A minibinder against TraW, variant by variant

The binder covers a largely hydrophobic surface of Escherichia coli TraW, formed by strands, short helices and loops and fringed with charged side chains. The binder is a helical miniprotein of 65 residues.

Target sequence: ADLGTWGDLWPVKEPDMLTVIMQRLTALEQSGEMGRKMDAFKERVIRNSLRPPAVPGIGRTEKYGSRLFDPSVRLAADIRDNEGRVFARQGEVMNPLQYVPFNQTLYFINGDDPAQVAWMKRQTPPTLESKIILVQGSIPEMQKSLDSRVYFDQNGVLCQRLGIDQVPARVSAVPGDRFLKVEFIPAEEGRK

Starting binder sequence: SERERERKRLKLALIFYVFYKNPLDLFLPFGKKGLEEAKKAEELAKTDDDMKAILEDAKAAAARS

The two are predicted to dock like this:
């Protein structure tokens, strides 16, 4: 086949047609219609990244409470190496605290509640590492207000896993390396 | 051996990382040491067939837990 023609299925004026198509795409781009749709999408993504949807079902802690949380997992299937040897068996219960110490303190708060923000400012973490996790609020505003990195429990996955249904809450290690302690602490003045 | 103990720790870290990692890209339940071990294991799984096998099976073991 002629190399000059098997990629060109148009008459001599077909470059004019391709030119017109290219000009139309450029005009759409220049008119701002495509750009405006992309800008609106970008703005929505930015807005949701800065203030994610509030975690549903999270109340305000009214009375101090605490409970132990077992971070163990149960395997739904065998885990094998590349030679087929079983590393861990289906049904096995594995506790991560037996292998990796929990050397941090987690604080869960509602950033839109001024009492909880004040409560967070009063905290003196007992560990070198600590994390502030919002269930509601603006991430950049809370980072500025608390002068600290903050995180957001996107879709409430951490709260669901940890059984947190009210905030403020605090998660820490306990002696014995078997459990985490989940404390529910009212944000009232003077309370730590 | 020490090398065998280290690989066991990395496999364990990878397993727990899979169980606690979620589609939100935020992994917070374990301290800095645990996260460092999991990241090392995840990077190793890109080139180490043994770690890759563990990672894939861990995903299956976590999917219904």
């Amino acid at each position: 086949a002629d190399l000059g023609t098997w990629g060109d299925l148009w008459p001599v004026k077909e470059p004019d047609m391709l030119t017109v198509i290219m000009q139309r795409l450029t005009a759409l781009e220049q008119s701002g219609e495509m750009g405006r749709k992309m800008d609106a999408f970008k703005e929505r993504v930015i807005r949701n990244s800065l203030r994610p949807p509030a975690v549903p079902g999270i109340g305000r802690t009214e009375k101090y409470g605490s409970r132990l949380f077992d971070p163990s997992v149960r395997l739904a299937a065998d885990i094998r190496d590349n030679e087929g040897r079983v590393f861990a068996r289906q049904g096995e219960v594995m506790n991560p605290l037996q292998y990796v110490p929990f050397n941090q303190t987690l604080y869960f708060i509602n950033g839109d509640d001024p009492a909880q923000v004040a409560w967070m400012k009063r905290q003196t973490p007992p560990t070198l590492e600590s994390k502030i996790i919002l269930v509601q609020g603006s991430i950049p505003e809370m980072q500025k207000s608390l002068d600290s990195r903050v995180y957001f429990d996107q879709n409430g996955v951490l709260c669901q896993r940890l059984g947190i249904d009210q905030v403020p809450a605090r998660v820490s290690a306990v002696p014995g390396d078997r459990f985490l302690k989940v404390e529910f602490i009212p944000a009232e003045e003077g309370r730590k | 051996s020490e090398r065998e103990r280290e690989r066991k720790r990395l496999k364990l870290a990878l397993i727990f990382y899979v169980f606690y990692k979620n589609p939100l890209d935020l992994f917070l339940p374990f301290g800095k040491k645990g996260l460092e071990e999991a990241k090392k294991a995840e990077e190793l799984a890109k080139t180490d067939d043994d770690m890759k096998a563990i990672l894939e099976d861990a995903k299956a073991a976590a999917a219904r837990s």

All structures here are computed, as is the direction of every change in binding, and none has been checked by experiment. Each variant is made from, and compared with, the best sequence so far, called the working design. Mutated residues always belong to the binder, and the residues they contact belong to TraW.

The first variant has methionine in place of Phe16, glutamate in place of Leu28 and phenylalanine in place of Ala61. It is computed to be strongly unfavorable. Originally, Phe16 in helix 1 sits among target Val73, Met94, Pro96 and Tyr99, Leu28 in helix 2 meets Leu158, and Ala61 in helix 4 nestles against Leu75, Ala77 and Ile79. Charge or bulk may suit these nonpolar sites poorly, but the variant cannot be placed reliably on TraW.

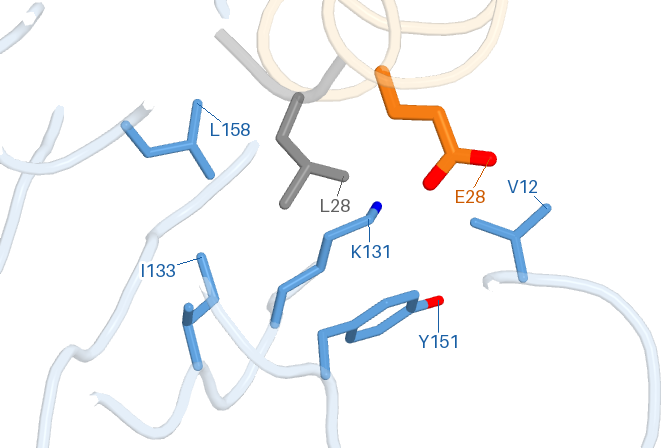
Glutamate (orange) in place of Leu28 (gray), with target residues including Lys131, Tyr151 and Leu158 in blue. Here and below, any dashes link polar atoms that lie close in one sampled model; the text follows the consensus of the predictions, so the two can differ.

Phenylalanine in place of Tyr20, valine in place of Pro29 and histidine in place of Gly31 are together computed to be about neutral. The binder shifts, and position 20, lacking its hydroxyl, loses a hydrogen bond to the backbone of target Pro71. New backbone hydrogen bonds, from Val29 to target Gln104 and from His31 to target Val100, may compensate.

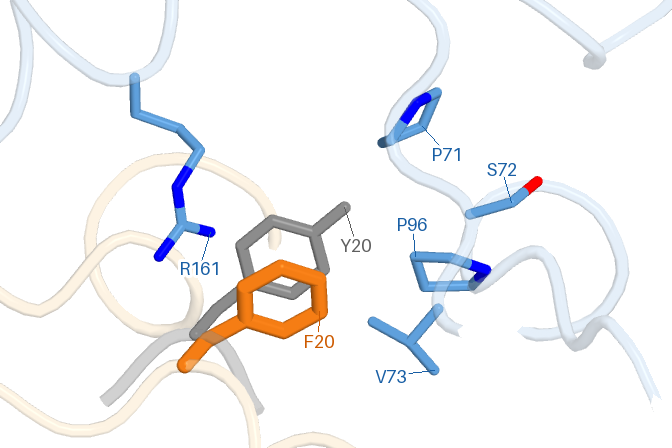
Phenylalanine in place of Tyr20, with target Pro71, Val73, Pro96 and Arg161.

With isoleucine in place of Leu12, phenylalanine in place of Pro29, asparagine in place of Asp50 and glutamine in place of Ser65, the computed effect is unfavorable. Phe29 reaches target Leu158, Arg161 and Leu162, but the binder moves and its positions 8, 12 and 15 leave target Phe87. That loss along helix 1 may outweigh the gain.

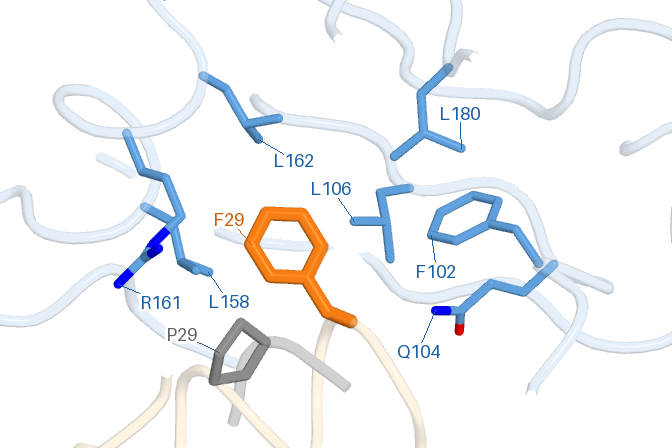
Phenylalanine in place of Pro29, old binder superimposed, with target Gln104, Leu158, Arg161 and Leu162.

Glutamine in place of Gly31, tryptophan in place of Lys33 and isoleucine in place of Asp57 are computed to be very unfavorable. Of the original residues, only Asp57 has substantial contacts, lying against target Ile79 and hydrogen bonding to the Arg80 backbone. No trustworthy complex emerges, so the cause stays open.

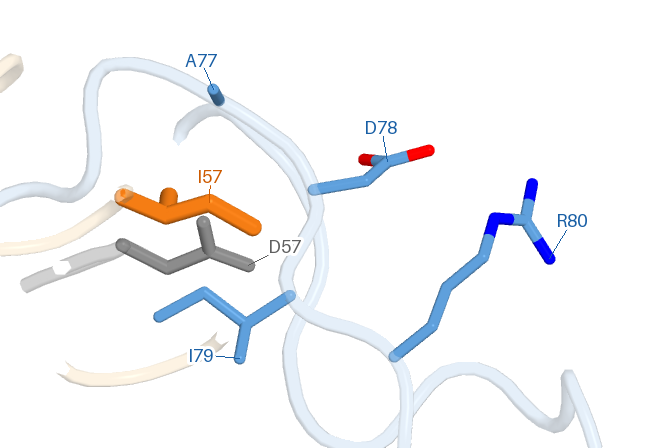
Isoleucine in place of Asp57, with target Ala77, Asp78, Ile79 and Arg80.

A variant carrying isoleucine in place of both Leu12 and Leu28, phenylalanine in place of Leu26 and glutamine in place of Ser65 leaves predicted binding about unchanged. Ile28 keeps target Leu158 and adds Leu162 and a backbone hydrogen bond with Gln104. Phe26 finds no lasting partner, and binder Ala61 slips off target Leu75.

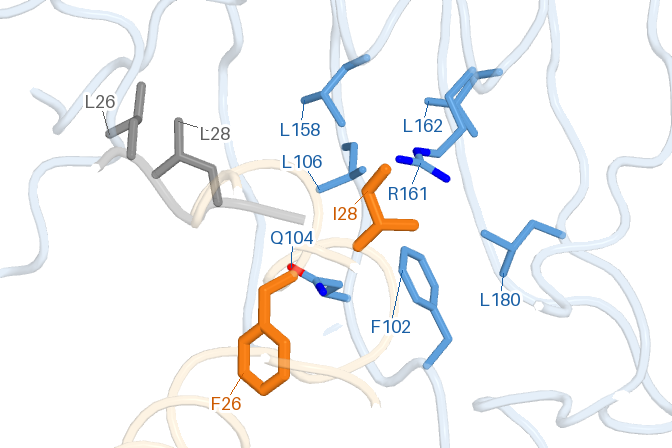
Isoleucine in place of Leu28 and phenylalanine in place of Leu26, old binder superimposed, with target Gln104, Leu158 and Leu162.

Next come glutamate in place of Tyr20, asparagine in place of Asp50 and lysine in place of both Ala53 and Ala60, a set computed to be strongly unfavorable. Positions 50 and 53 still meet target Asp81 and Asn82, but in the shifted complex Glu20 keeps none of the tyrosine's contacts with Pro71, Val73 and Arg161. Losing the ring is a plausible contributor.

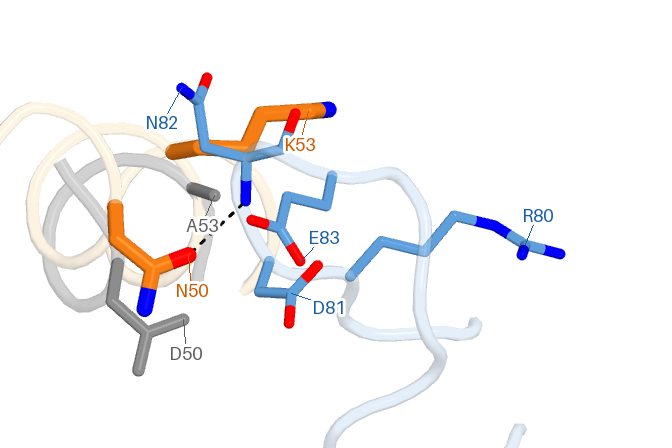
Asparagine in place of Asp50 and lysine in place of Ala53, old binder superimposed, with target Asp81 and Asn82.

Pairing glutamate in place of Phe27 with serine in place of Asp57 is computed to be unfavorable. Glu27 reaches target Lys131 and Tyr151, where Phe27 had no regular partner, and Ser57 preserves the hydrogen bond to Arg80. These local contacts do not explain the decline, although the binder also shifts, drawing Lys8 and Leu12 off target Phe87.

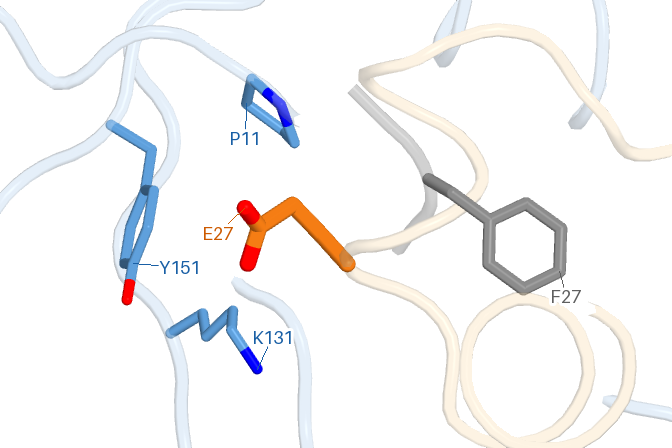
Glutamate in place of Phe27, with target Pro11, Lys131 and Tyr151.

Isoleucine in place of Leu12, lysine in place of Gly34, proline in place of Asp49 and serine in place of Asp57 give a highly unfavorable computed result. Beforehand, Gly34 only grazes target Val100, and Asp49 only grazes Asn82. A lysine might not fit where glycine sat, but there is no dependable structure to check.

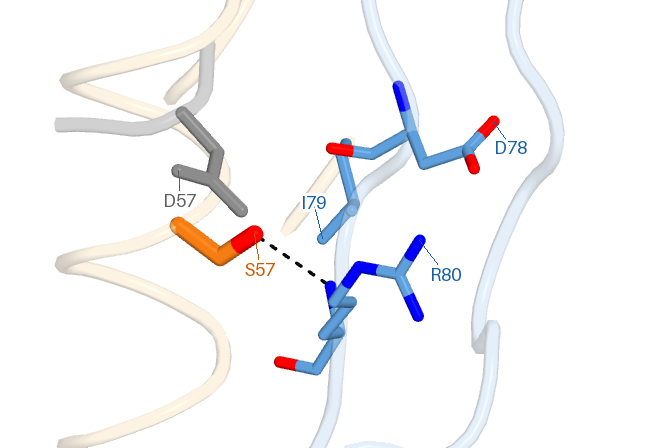
Serine in place of Asp57, with target Asp78, Ile79 and Arg80.

Another variant combines glutamate in place of both Tyr20 and Asp49, phenylalanine in place of Pro29 and serine in place of Ala53. It is computed to be strongly unfavorable. Glu20 forms a salt bridge with target Arg161 but gives up Pro71 and Val73, while binder Leu12 leaves target Phe87 and binder Ile15 leaves Ile79. An attractive charge pair apparently cannot offset the disturbed packing.

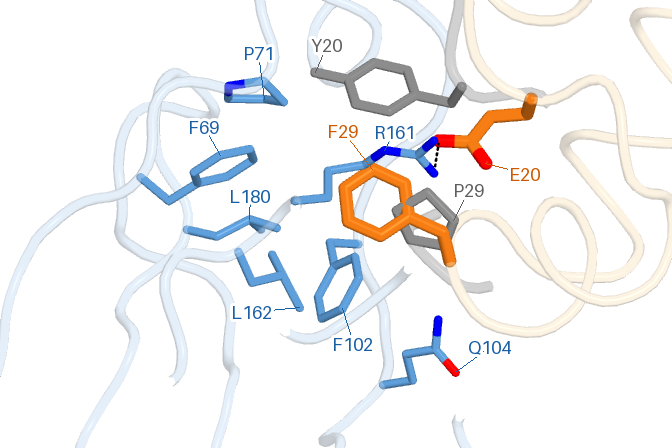
Phenylalanine in place of Pro29 and glutamate in place of Tyr20, with target Pro71, Gln104, Arg161 and Leu180.

For valine in place of Phe19, tyrosine in place of Gly31 and histidine in place of Asp50, the computed change is very unfavorable. Phe19 spans target Val73 and Leu75, whereas the shorter valine reaches only Val73. The binder moves and position 50 loses its hydrogen bond to the Asn82 backbone, losses that may outweigh a new bond from Tyr31 to target Arg161.

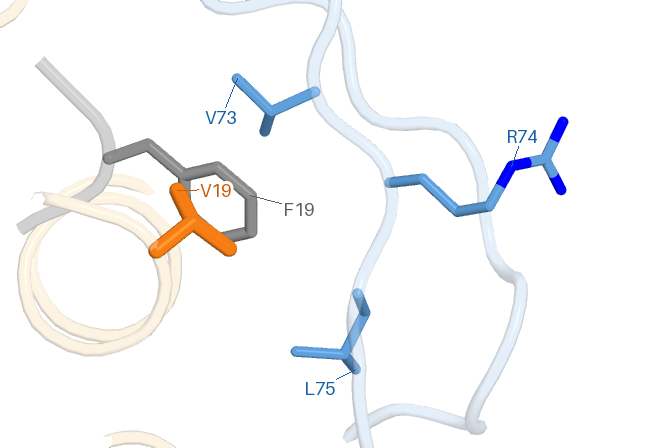
Valine in place of Phe19, with target Val73, Arg74 and Leu75.

Isoleucine in place of both Leu12 and Leu28, with nothing else changed, is computed to be favorable and becomes the working design. Ile12 retains target Phe87 and Tyr99, while Ile28 extends from Leu158 to Arg161 and Leu162. Binder Ile15 also gains target Met94. Isoleucine branches closer to the backbone than leucine, so the benefit probably comes from shape. The same pair was neutral alongside Phe26 and Gln65, which suggests that one or both of those cancelled it.

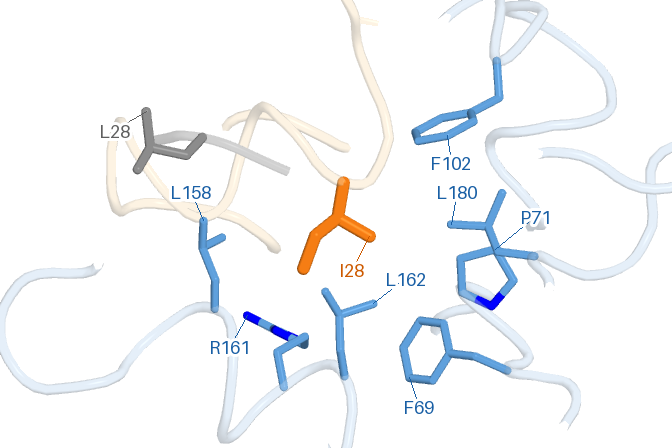
Isoleucine in place of Leu28, old binder superimposed, with target Leu158, Arg161 and Leu162.

On this background, glutamine in place of Ile28 and leucine in place of Ala61 are computed to be strongly unfavorable. Polar Gln28 makes a backbone hydrogen bond with target Gln104 but abandons Leu158, Arg161 and Leu162. Leu61 loses target Leu75 and the backbone hydrogen bond with Ala76, perhaps because a larger side chain holds the chains apart.

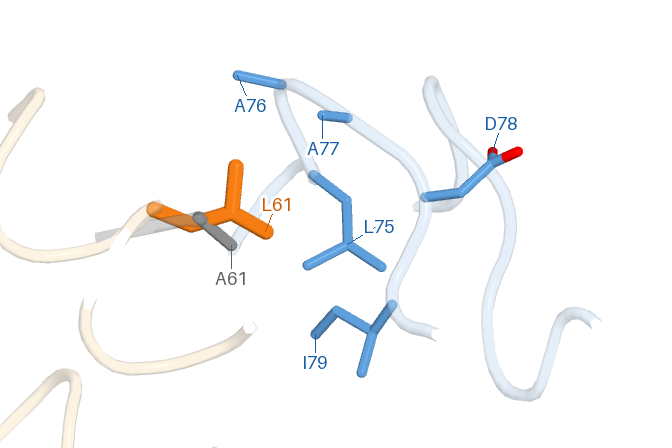
Leucine in place of Ala61, old binder superimposed, with target Leu75, Ala76, Ala77 and Ile79.

Glutamate in place of Phe27 plus glutamine in place of Ser65 is computed to be roughly neutral, and neither is kept. In the working design, Phe27 rests on target Lys131 and Tyr151. Glu27, in a shifted complex, instead forms a salt bridge with target Arg161 while binder Asp25 loses its own, which looks like an even trade.

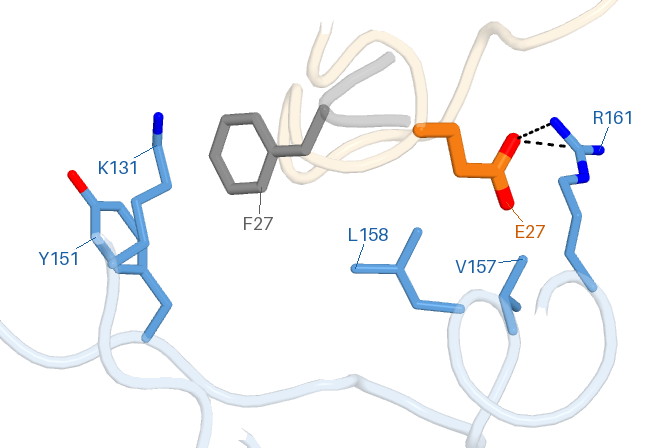
Glutamate in place of Phe27, with target Lys131, Tyr151, Leu158 and Arg161.

Tyrosine in place of both Ile15 and Ile54, arginine in place of Lys32 and phenylalanine in place of Arg64 are computed to be highly unfavorable. Both isoleucines press against target Ile79 and Phe87. Bulkier, more polar tyrosines could crowd this shared site, though the modelled complex is too uncertain to show it.

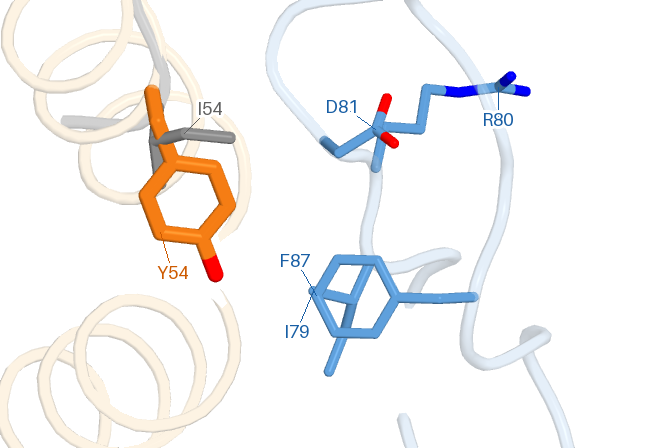
Tyrosine in place of Ile54, old binder superimposed, with target Ile79, Asp81 and Phe87.

With phenylalanine in place of Ile15, glutamate in place of Tyr20 and lysine in place of Ala53, the prediction is strongly unfavorable. The new contacts cannot be assigned reliably. Ile15 had fitted among target Ile79, Phe87 and Met94, and Tyr20 had engaged Pro71 and Arg161, so both crowding and a missing ring may contribute.

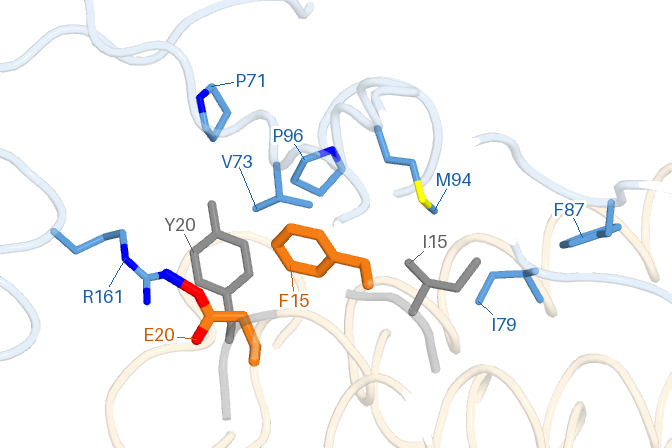
Phenylalanine in place of Ile15 and glutamate in place of Tyr20, with target Pro71, Ile79, Phe87, Met94 and Arg161.

Glycine in place of Tyr20, leucine in place of Ile28 and tryptophan in place of both Asp25 and Ala61 are computed to be very unfavorable. The set removes the tyrosine ring and the aspartate's salt bridge to target Arg161, and puts great bulk where alanine closely approached Ala76. Without a credible binding geometry, these effects cannot be weighed.

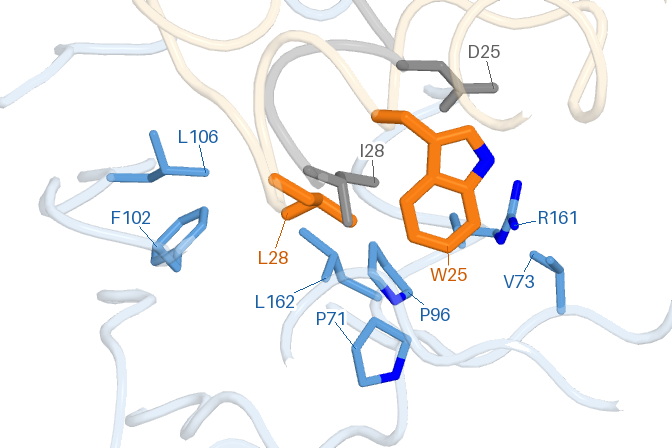
Leucine in place of Ile28 and tryptophan in place of Asp25, with target Phe102, Leu106, Arg161 and Leu162.

Aspartate in place of Pro23, glutamate in place of Phe27 and serine in place of Asp57 are computed to be favorable, and all enter the working design. As the binder shifts, Glu27 trades the ring's packing for a salt bridge with target Lys131, despite nearby Glu129. Ser57 keeps the contacts with Ile79 and Arg80, and Asp23 has no consistent partner. Glu27 and Ser57 were unfavorable together in the starting design, so the difference presumably lies in Asp23, the isoleucines at 12 and 28, or both.

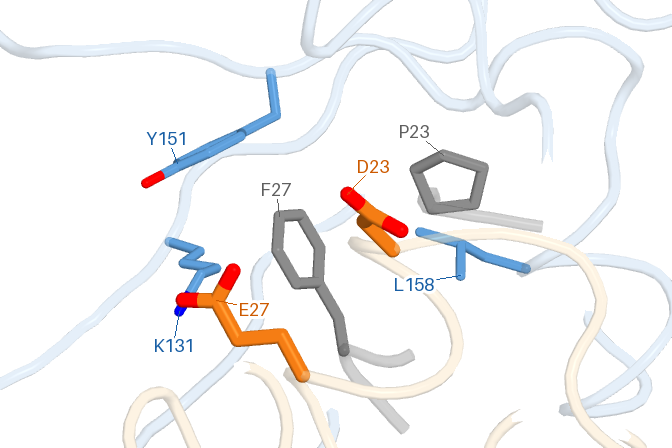
Glutamate in place of Phe27 and aspartate in place of Pro23, with target Lys131, Tyr151 and Leu158.

Leucine in place of Asp25, phenylalanine in place of Pro29, proline in place of Asp49 and glutamine in place of Ser65 make a variant that is computed to be favorable and is carried forward. Pro29 touched only target Pro96, whereas Phe29 also reaches Pro71, Leu97, Phe102 and Leu180. Leu25 gives up a salt bridge but stays against target Leu158 and Arg161. Pro49 rests on Asn82, and Gln65 makes no persistent contact. Filling the hydrophobic pocket probably helps, yet Phe29 sat differently in two unfavorable variants, so its value seems to depend on the surrounding sequence.

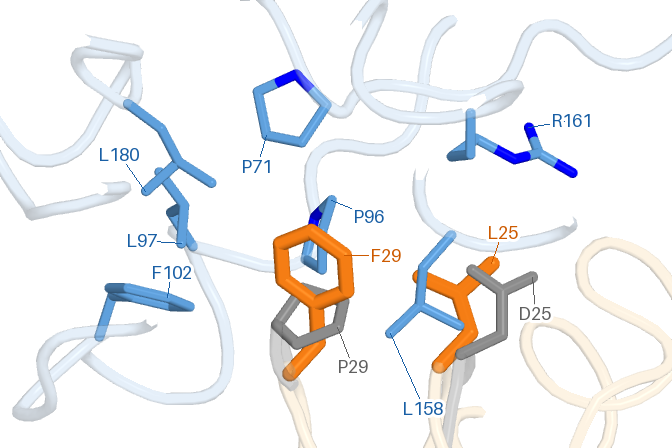
Phenylalanine in place of Pro29 and leucine in place of Asp25, with target Pro71, Pro96, Phe102, Leu158 and Arg161.

This variant ranks best in the series. It is computed to be far more favorable than the start, and its interface is modelled with confidence.

Final binder sequence: SERERERKRLKIALIFYVFYKNDLLLEIFFGKKGLEEAKKAEELAKTDPDMKAILESAKAAAARQ

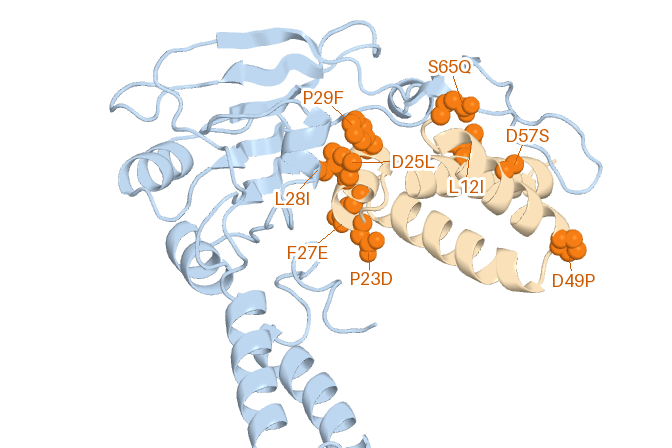
The whole final complex, with TraW pale blue, the binder pale orange and side chains that differ from the start as orange spheres.

The predictions favor a binder with a closely fitted hydrophobic face. On helix 1, that means isoleucines at 12 and 15 against target Phe87, phenylalanines at 16 and 19 over the patch around Val73, and an aromatic ring at 20. On helix 2, they favor isoleucine at 28 near target Leu158 and, in the final context, leucine at 25, glutamate at 27 beside target Lys131, and phenylalanine at 29 in the pocket around Phe102. Helix 4 does best with isoleucine at 54 against target Ile79, a small hydrogen-bonding residue at 57 for the Arg80 backbone, and alanine at 61, where the backbones meet.

The predictions disfavor variants that enlarge positions 15, 54 or 61, remove the rings at 16, 19 or 20, or make position 28 polar. Since the mutations came in groups, each of these preferences is an inference. Across the series, added hydrogen bonds and salt bridges do not rescue predicted binding when helix 1 slips from its seat on target Ile79 and Phe87.